# Substitution by substitution: a nanobody against ClpS

The starting design is a 116-residue nanobody set against the helices and neighbouring loops of ClpS, the bacterial adaptor of the ATP-dependent Clp protease.

Target sequence: MLEPLYHLVLLDDDQHTYAYVIEMLGKIFGYGREKSFALARIVDTAGRVVVETADHERVTLDQGKIHGYGPDPRIPTSKGSMSAVVEAADGS

Starting nanobody: QLQLVESGGGLVQAGGSLRLSCTASGSIDDMGWFRQGPGKEREFVAYILFSDGFTYYADSVKGRFTISRDNAKNTLYLQMNSLKSEDTAVYYCAANLILPHHSGVWGKGTRVTVSS

The two are predicted to dock like this:
Amino acid sequence: MLEPLYHLVLLDDDQHTYAYVIEMLGKIFGYGREKSFALARIVDTAGRVVVETADHERVTLDQGKIHGYGPDPRIPTSKGSMSAVVEAADGS
Amino acid sequence: QLQLVESGGGLVQAGGSLRLSCTASGSIDDMGWFRQGPGKEREFVAYILFSDGFTYYADSVKGRFTISRDNAKNTLYLQMNSLKSEDTAVYYCAANLILPHHSGVWGKGTRVTVSS
């Protein structure tokens, strides 16, 4: 059975650094530094970025990894993880 | 308090070269160069992540500009070659970049003017 696709969308905030995003995307998705930096630039400038497009089970699992990654130790006021949302991709 | 001091700006003819410096007063995890040309918004130029030396360049400067650091001097350099009139701008260094990127530690800027 063909499953619909979903976007996992990372949202910006002022409690996390570029270095945090590069490290997190590398750890969770295995992305290289160039891809991870490009995604960080997009979330910084556009407020959001699609970090993954996959079936619902995969994006939900990876959303949990983002929400569990933790605060940015470089920012003393950082209280927790970044936020990500799941959105239906085209044709859902 | 972390402070950044840029230097090395000046007047240079098109096709020439110039090296900018940015010295940090304390510990930093990353740095970048940004610029603001006349009548334009501030734009990204180059980035370096200190943990492994990863660098990234804006398309407009790729192949002409090189970012590097001297760990002993806590100093970041921007080597600018094959300069064009469109590179005329005030150049800023920034450190410990936060989303959005206007947060973080910024220098006062150094002016570069490229004449034909």

All structures and changes in binding described here are computed, and none has been checked by experiment. Residues are numbered sequentially along each chain, without an antibody numbering scheme.

The binder's Phe44, Tyr47, Phe54 and Tyr56 gather around Phe37 on a target helix. Its CDR3 loop, from Leu97 to His101, runs past target Asp14, His16, Tyr18 and Asp44, making hydrogen bonds through its backbone. Binder Asp29 and Asp52 form salt bridges with target Arg74 and Arg33, respectively.

Each step alters the parent sequence, meaning the best design so far, and is judged against it.

## 1. Y47W

Binder Tyr47 rests against target Ile22 and Phe37. With tryptophan in its place, predicted affinity is lower.

Trp47 reaches the same partners, but binder Leu49 loses target Ala19 and binder Phe54 loses target Phe37. The larger ring may disturb the fit of its neighbours. Tyr47 stays.

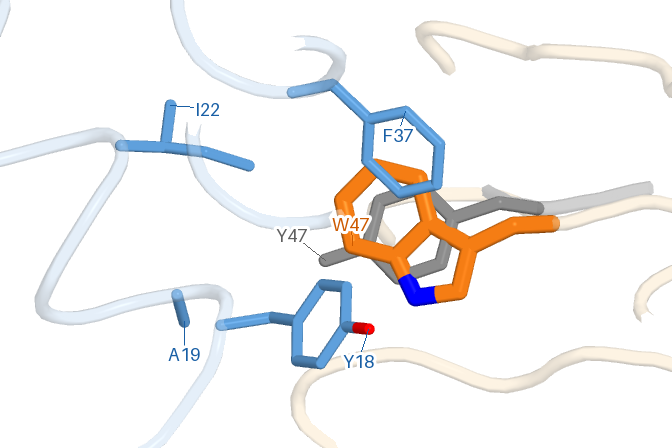
Y47W beside target Tyr18, Ala19, Ile22 and Phe37, with the old side chain gray, the new one orange and target residues blue. Dashes in these pictures mark polar contacts in a single prediction; the text follows the consensus of the predictions, so the two can differ.

## 2. H102S

His102, in the binder's CDR3, has no lasting contact with ClpS. Substituting serine is predicted to stabilize the complex.

Ser102 hydrogen-bonds to target Tyr18, Arg41 and Asp44, and its backbone also bonds to Asp44. Nearby, binder Leu99 gains packing with target Asp12 and Met82, and binder His101 adds a main-chain bond to target Asp44. A more compact residue probably lets the loop settle closer. H102S joins the parent sequence.

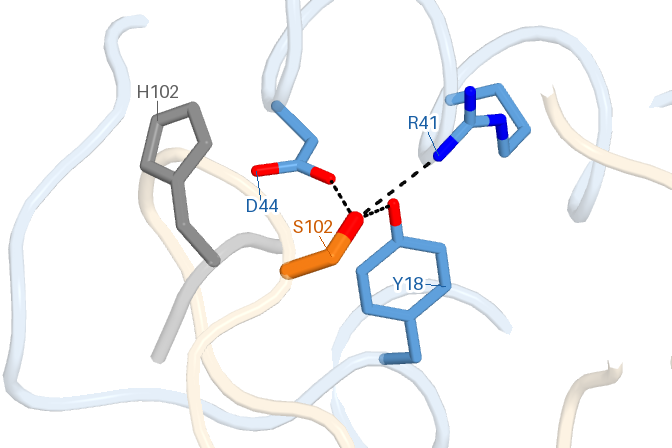
H102S near target Tyr18, Arg41 and Asp44, with the old binder overlaid on the new pose.

## 3. D30M

Binder Asp30 only grazes target Tyr18 and Ala19. The predicted effect of methionine here is strongly negative.

The variant cannot be placed reliably on the target, so there are no contacts to explain the loss. Aspartate may help shape its own loop, and it is retained.

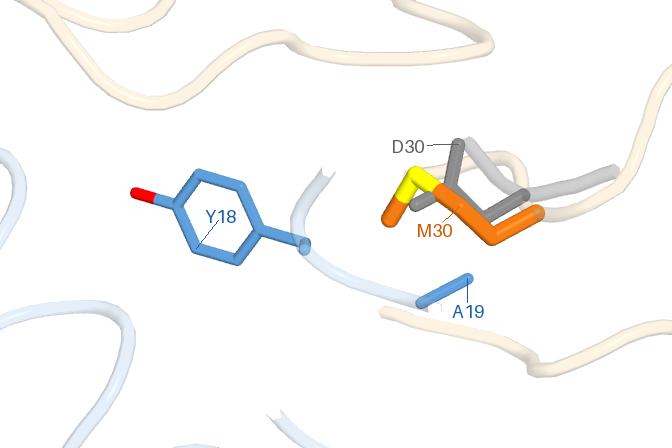
D30M with target Tyr18 and Ala19.

## 4. L49G and I98L

This step changes binder Leu49, which touches target Ala19, and binder Ile98, which touches target Ile75. Predicted affinity is much lower for the pair.

Gly49 has no persistent partner, while Leu98 meets target Thr17 as well as Ile75. Binder Leu99 loses target Met82, and gains elsewhere, including a salt bridge from binder Asp29 to target Arg74, do not compensate. A gap left at position 49 is a plausible cause, though this step cannot separate the substitutions. Neither is kept.

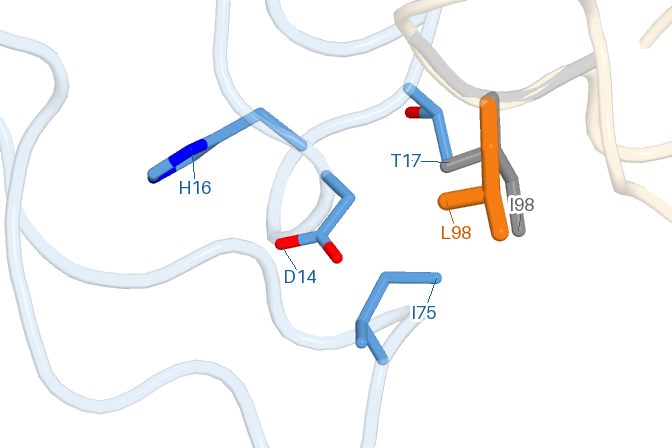
I98L among target Asp14, His16, Thr17 and Ile75.

## 5. D29Y and S103R

In the parent sequence, binder Asp29 now only brushes target Arg74, and binder Ser103 has no regular partner. Replacing them with tyrosine and arginine has a positive predicted effect.

Tyr29 lies against target Thr17, Ala19 and Arg74, and Arg103 hydrogen-bonds to the backbone of target Asp14. Binder Leu99 gives up its contact with target Asp12. The broader packing, the positive charge beside an acidic target loop, or both could account for the gain. Both substitutions are carried forward.

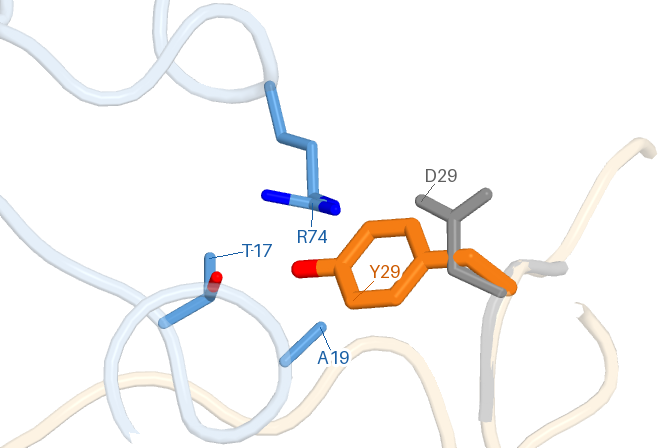
D29Y with target Thr17, Ala19 and Arg74.

## 6. Y29E

Glutamate replaces binder Tyr29, which spans target Thr17, Ala19 and Arg74. Predicted affinity is essentially unchanged.

Glu29 contacts only Arg74, but forms a salt bridge with it. Charge pairing seems to make up for the lost ring packing. The parent sequence keeps tyrosine.

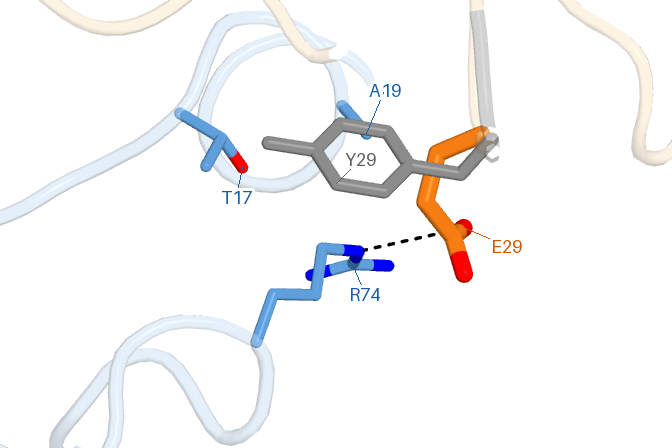
Y29E with target Thr17, Ala19 and Arg74.

## 7. Y56R

Binder Tyr56 leans on Glu34 and Phe37 in a target helix. The predicted effect of arginine here is about neutral.

Arg56 preserves both contacts and adds a salt bridge to Glu34. The new attraction may only repay the cost of stripping water from the charges and ordering a flexible side chain. Tyr56 remains.

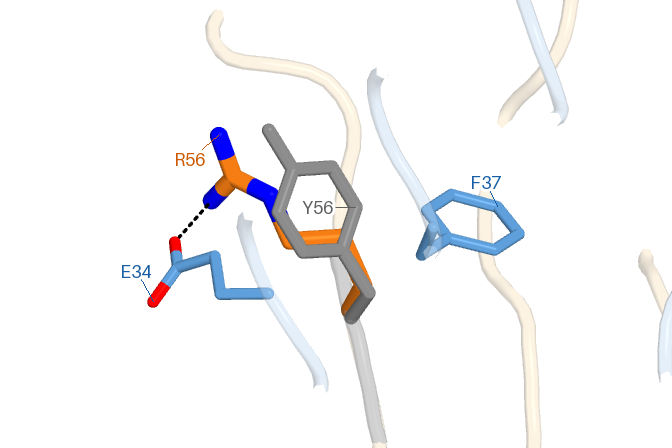
Y56R next to target Glu34 and Phe37.

## 8. L97M

Binder Leu97 holds target Tyr18 through side-chain packing and a hydrogen bond between their backbones. Methionine is predicted to destabilize the complex.

Met97 retains both interactions. Binder Arg103 gains a salt bridge to target Asp14, while binder Phe44 loses target Arg41. Methionine is hydrophobic but more flexible than leucine, and may sit less firmly against the ring. The substitution is dropped.

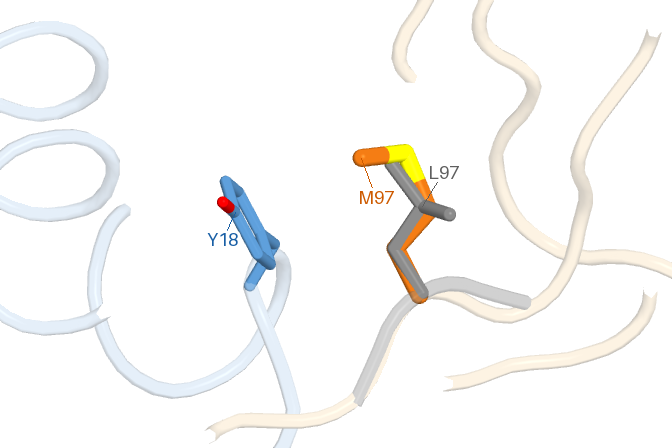
L97M against target Tyr18.

## 9. L49G

Binder Leu49, in contact with target Ala19, becomes glycine, this time alone. The predicted effect is large and negative.

Gly49 makes no sustained contact with ClpS. Removing the side chain probably leaves a hollow and may loosen the binder's strand. This suggests that L49G was enough to cause the loss in step 4, while the effect of I98L remains unknown. Leu49 stays.

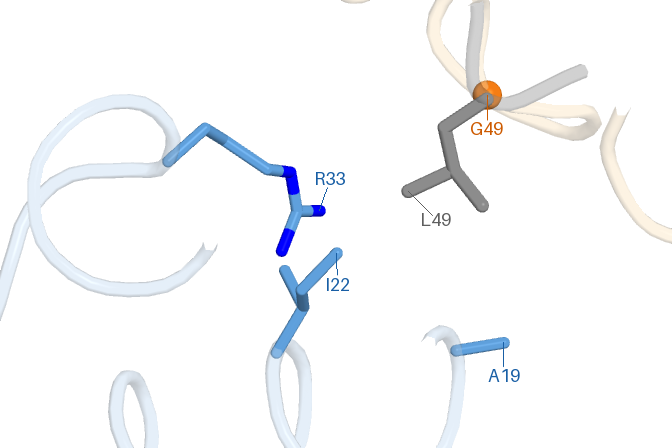
L49G with target Ala19, Ile22 and Arg33.

## 10. L97W

Tryptophan takes the place of binder Leu97 beside target Tyr18. Predicted affinity is about level with that of the parent sequence.

Trp97 keeps the packing and backbone bond, and extends to target Phe37. The site apparently has room for a large hydrophobic ring, although the extra contact brings no clear benefit. Leucine is retained.

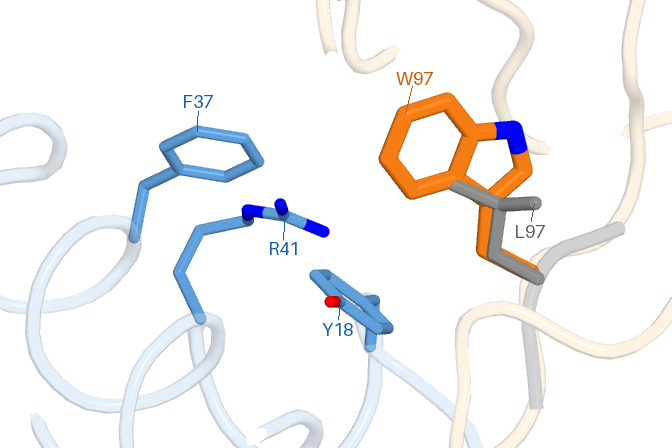
L97W with target Tyr18, Phe37 and Arg41.

## 11. S102R

Binder Ser102 hydrogen-bonds to target Tyr18, Arg41 and Asp44. Changing it to arginine lowers predicted affinity.

Arg102 keeps only the backbone bond to Asp44, though binder Leu99 regains target Asp12. Beyond the missing hydroxyl, a long, positively charged side chain probably fits poorly so near target Arg41. Ser102 stays.

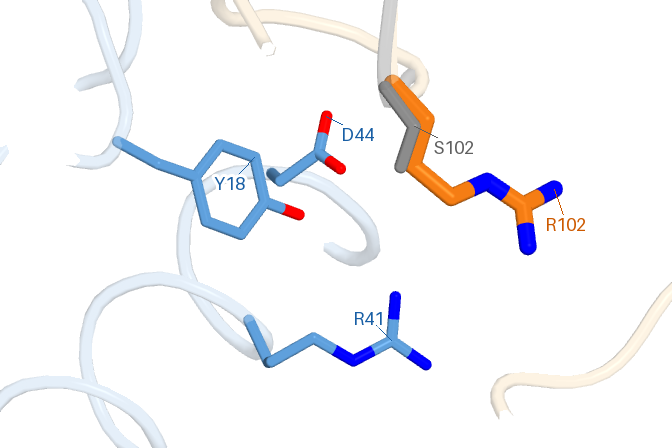
S102R with target Tyr18, Arg41 and Asp44.

## 12. H101N and S102I

Binder His101 bonds to target Asp44 through its backbone, and binder Ser102 bonds to target Tyr18, Arg41 and Asp44. With asparagine and isoleucine in their places, the complex is predicted to be about as stable as before.

The backbone bonds from both positions survive, but serine's side-chain bonds disappear. Binder Arg103 now packs against target Asp14, and binder Phe44 loses target Arg41. Serine's bonds may therefore matter less than avoiding a long or bulky residue, unless Asn101 is offsetting their loss. Neither substitution is adopted.

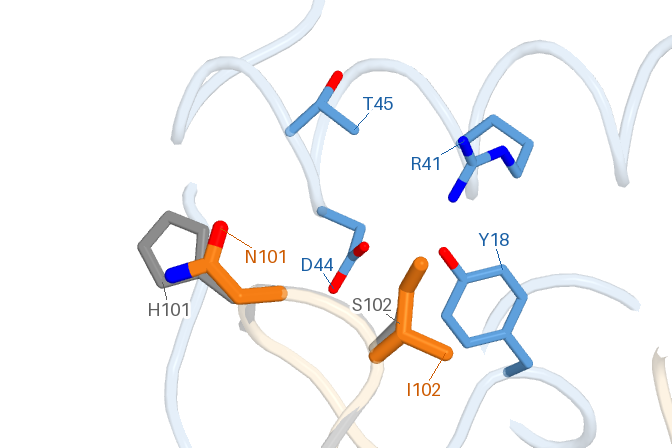
H101N and S102I with target Tyr18, Arg41, Asp44 and Thr45.

## 13. L99N

Binder Leu99 sits among target Tyr18, Val43, Asp44 and Met82, with a main-chain bond to target His16. Asparagine is predicted to destabilize the complex severely.

Asn99 keeps that bond, adds another to the His16 backbone and touches target Asp12, but all of leucine's packing is gone. The two side chains are similar in size, so the likely problem is a polar amide at a largely hydrophobic site. The parent sequence is unchanged.

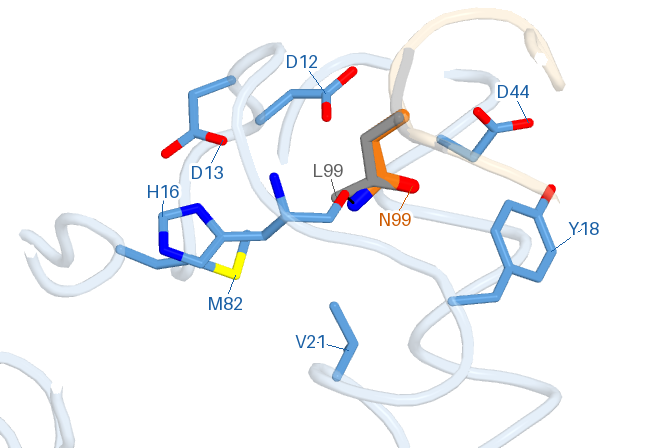
L99N among target Asp12, Asp13, His16, Tyr18, Val21, Asp44 and Met82.

## 14. L97H

Binder Leu97, packed against and backbone-bonded to target Tyr18, becomes histidine. Predicted affinity is far lower.

His97 makes the same kinds of contact, and binder Arg103 gains a salt bridge to target Asp14, so the contacts do not explain the drop. Since tryptophan is tolerated, histidine's polarity is a likelier cause than its ring shape. Leu97 stays.

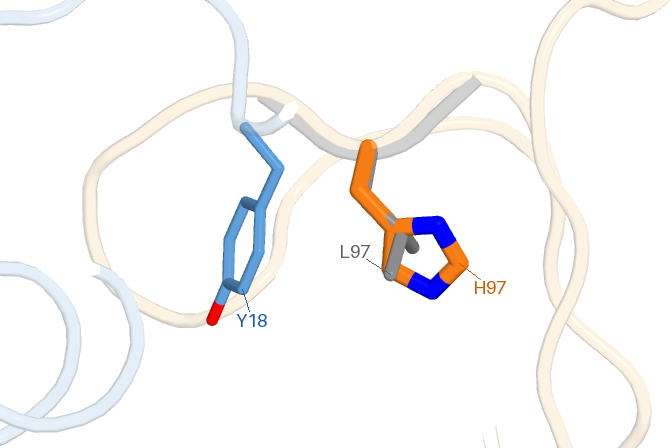
L97H against target Tyr18.

## 15. L97T

Threonine now replaces binder Leu97 at its contact with target Tyr18. The predicted effect is sharply negative.

Thr97 still touches and bonds to Tyr18, but the surroundings shift. Binder Tyr29 loses target Ala19, binder Leu99 loses target Val43, and binder His101 trades a main-chain bond to target Asp44 for a side-chain one. Binder Tyr47 and Ile98 pick up target Tyr18 and Asp14, respectively. Threonine is probably too short and polar to fill leucine's space, and it is not kept.

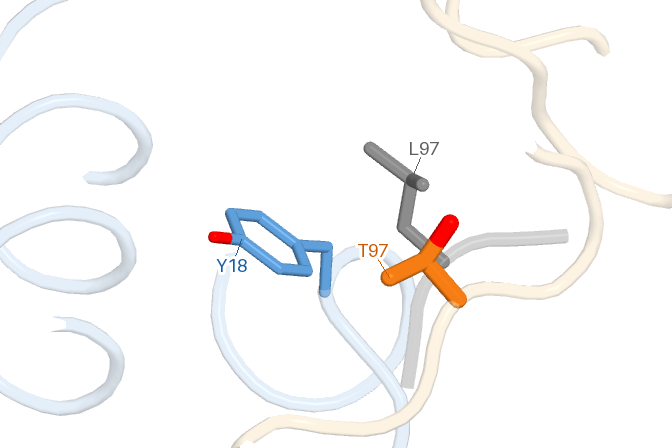
L97T against target Tyr18.

## 16. I28T

Ile28, in the binder's CDR1, does not consistently touch ClpS. With threonine here, predicted affinity is higher.

Thr28 has no regular target partner either, so direct contacts offer no explanation. A smaller, more polar residue might suit the loop's shape or its exposure to water. I28T enters the parent sequence.

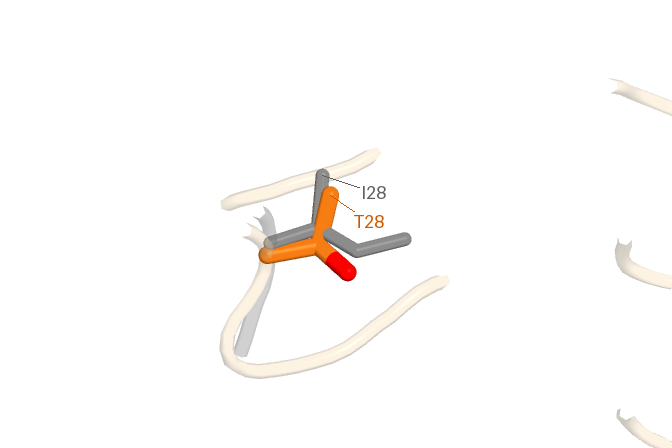
I28T, with no target residue near enough to be drawn.

## 17. P100L

Binder Pro100 lies against target Asp14. Substituting leucine leaves predicted affinity roughly where it was.

Leu100 packs against target Asp12 and Asp14, and its backbone bonds to target Asp12, Asp13 and Asp44. Unlike proline, leucine has a backbone NH to donate. Neighbouring packing shifts, however, and the hydrogen bonds from binder Ser102 to target Tyr18 and from binder Arg103 to target Asp14 are lost. Gains and losses appear to cancel, and Pro100 stays.

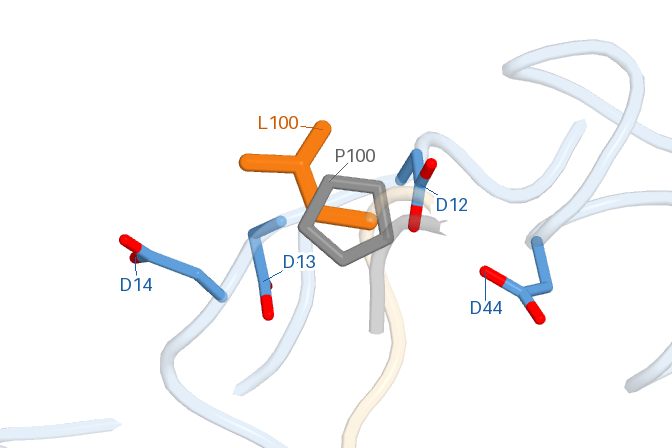
P100L with target Asp12, Asp13, Asp14 and Asp44.

## The resulting design

The best design of the series carries I28T, D29Y, H102S and S103R. Its predicted affinity is much higher than that of the starting nanobody, and its interface is modelled with confidence.

Final sequence: QLQLVESGGGLVQAGGSLRLSCTASGSTYDMGWFRQGPGKEREFVAYILFSDGFTYYADSVKGRFTISRDNAKNTLYLQMNSLKSEDTAVYYCAANLILPHSRGVWGKGTRVTVSS

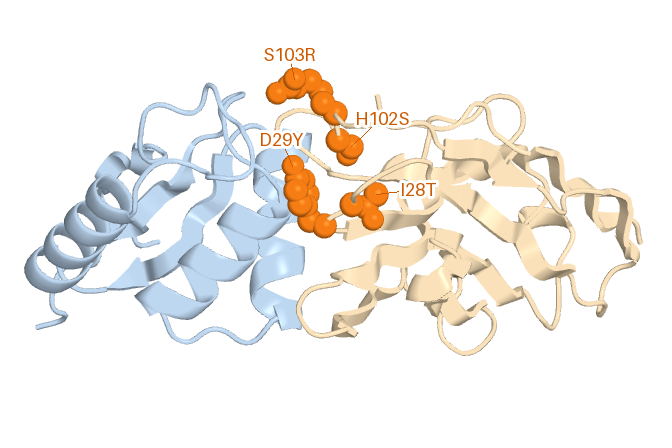
The whole final complex, with ClpS pale blue, the nanobody pale orange and the side chains that differ from the start as orange spheres.

## What ClpS wants from a binder

The predictions favor a CDR3 that hydrogen-bonds through its backbone to target His16, Tyr18 and Asp44 while presenting hydrophobic side chains. Leucine suits binder position 99, among target Tyr18, Val43 and Met82. Binder position 97 does best with leucine or tryptophan, less well with methionine, and poorly with histidine or threonine. At binder position 102, serine is favored over histidine or arginine, and isoleucine is tolerated alongside Asn101.

Along the target helices, the models favor keeping binder Leu49 and the aromatic cluster around target Phe37. Within that cluster, tyrosine is preferred to tryptophan at 47, while 56 accepts tyrosine or arginine.

Binder position 29 can meet target Arg74 with tyrosine or glutamate, and the benefit of Tyr29 is seen only together with binder Arg103. Binder Thr28 and Asp30 are favored despite little or no direct contact.

The changes to avoid, by these predictions, are polar residues at binder positions 97 and 99, glycine at 49 and methionine at 30. An added hydrogen bond or salt bridge does not by itself raise predicted affinity, especially when hydrophobic packing is given up for it.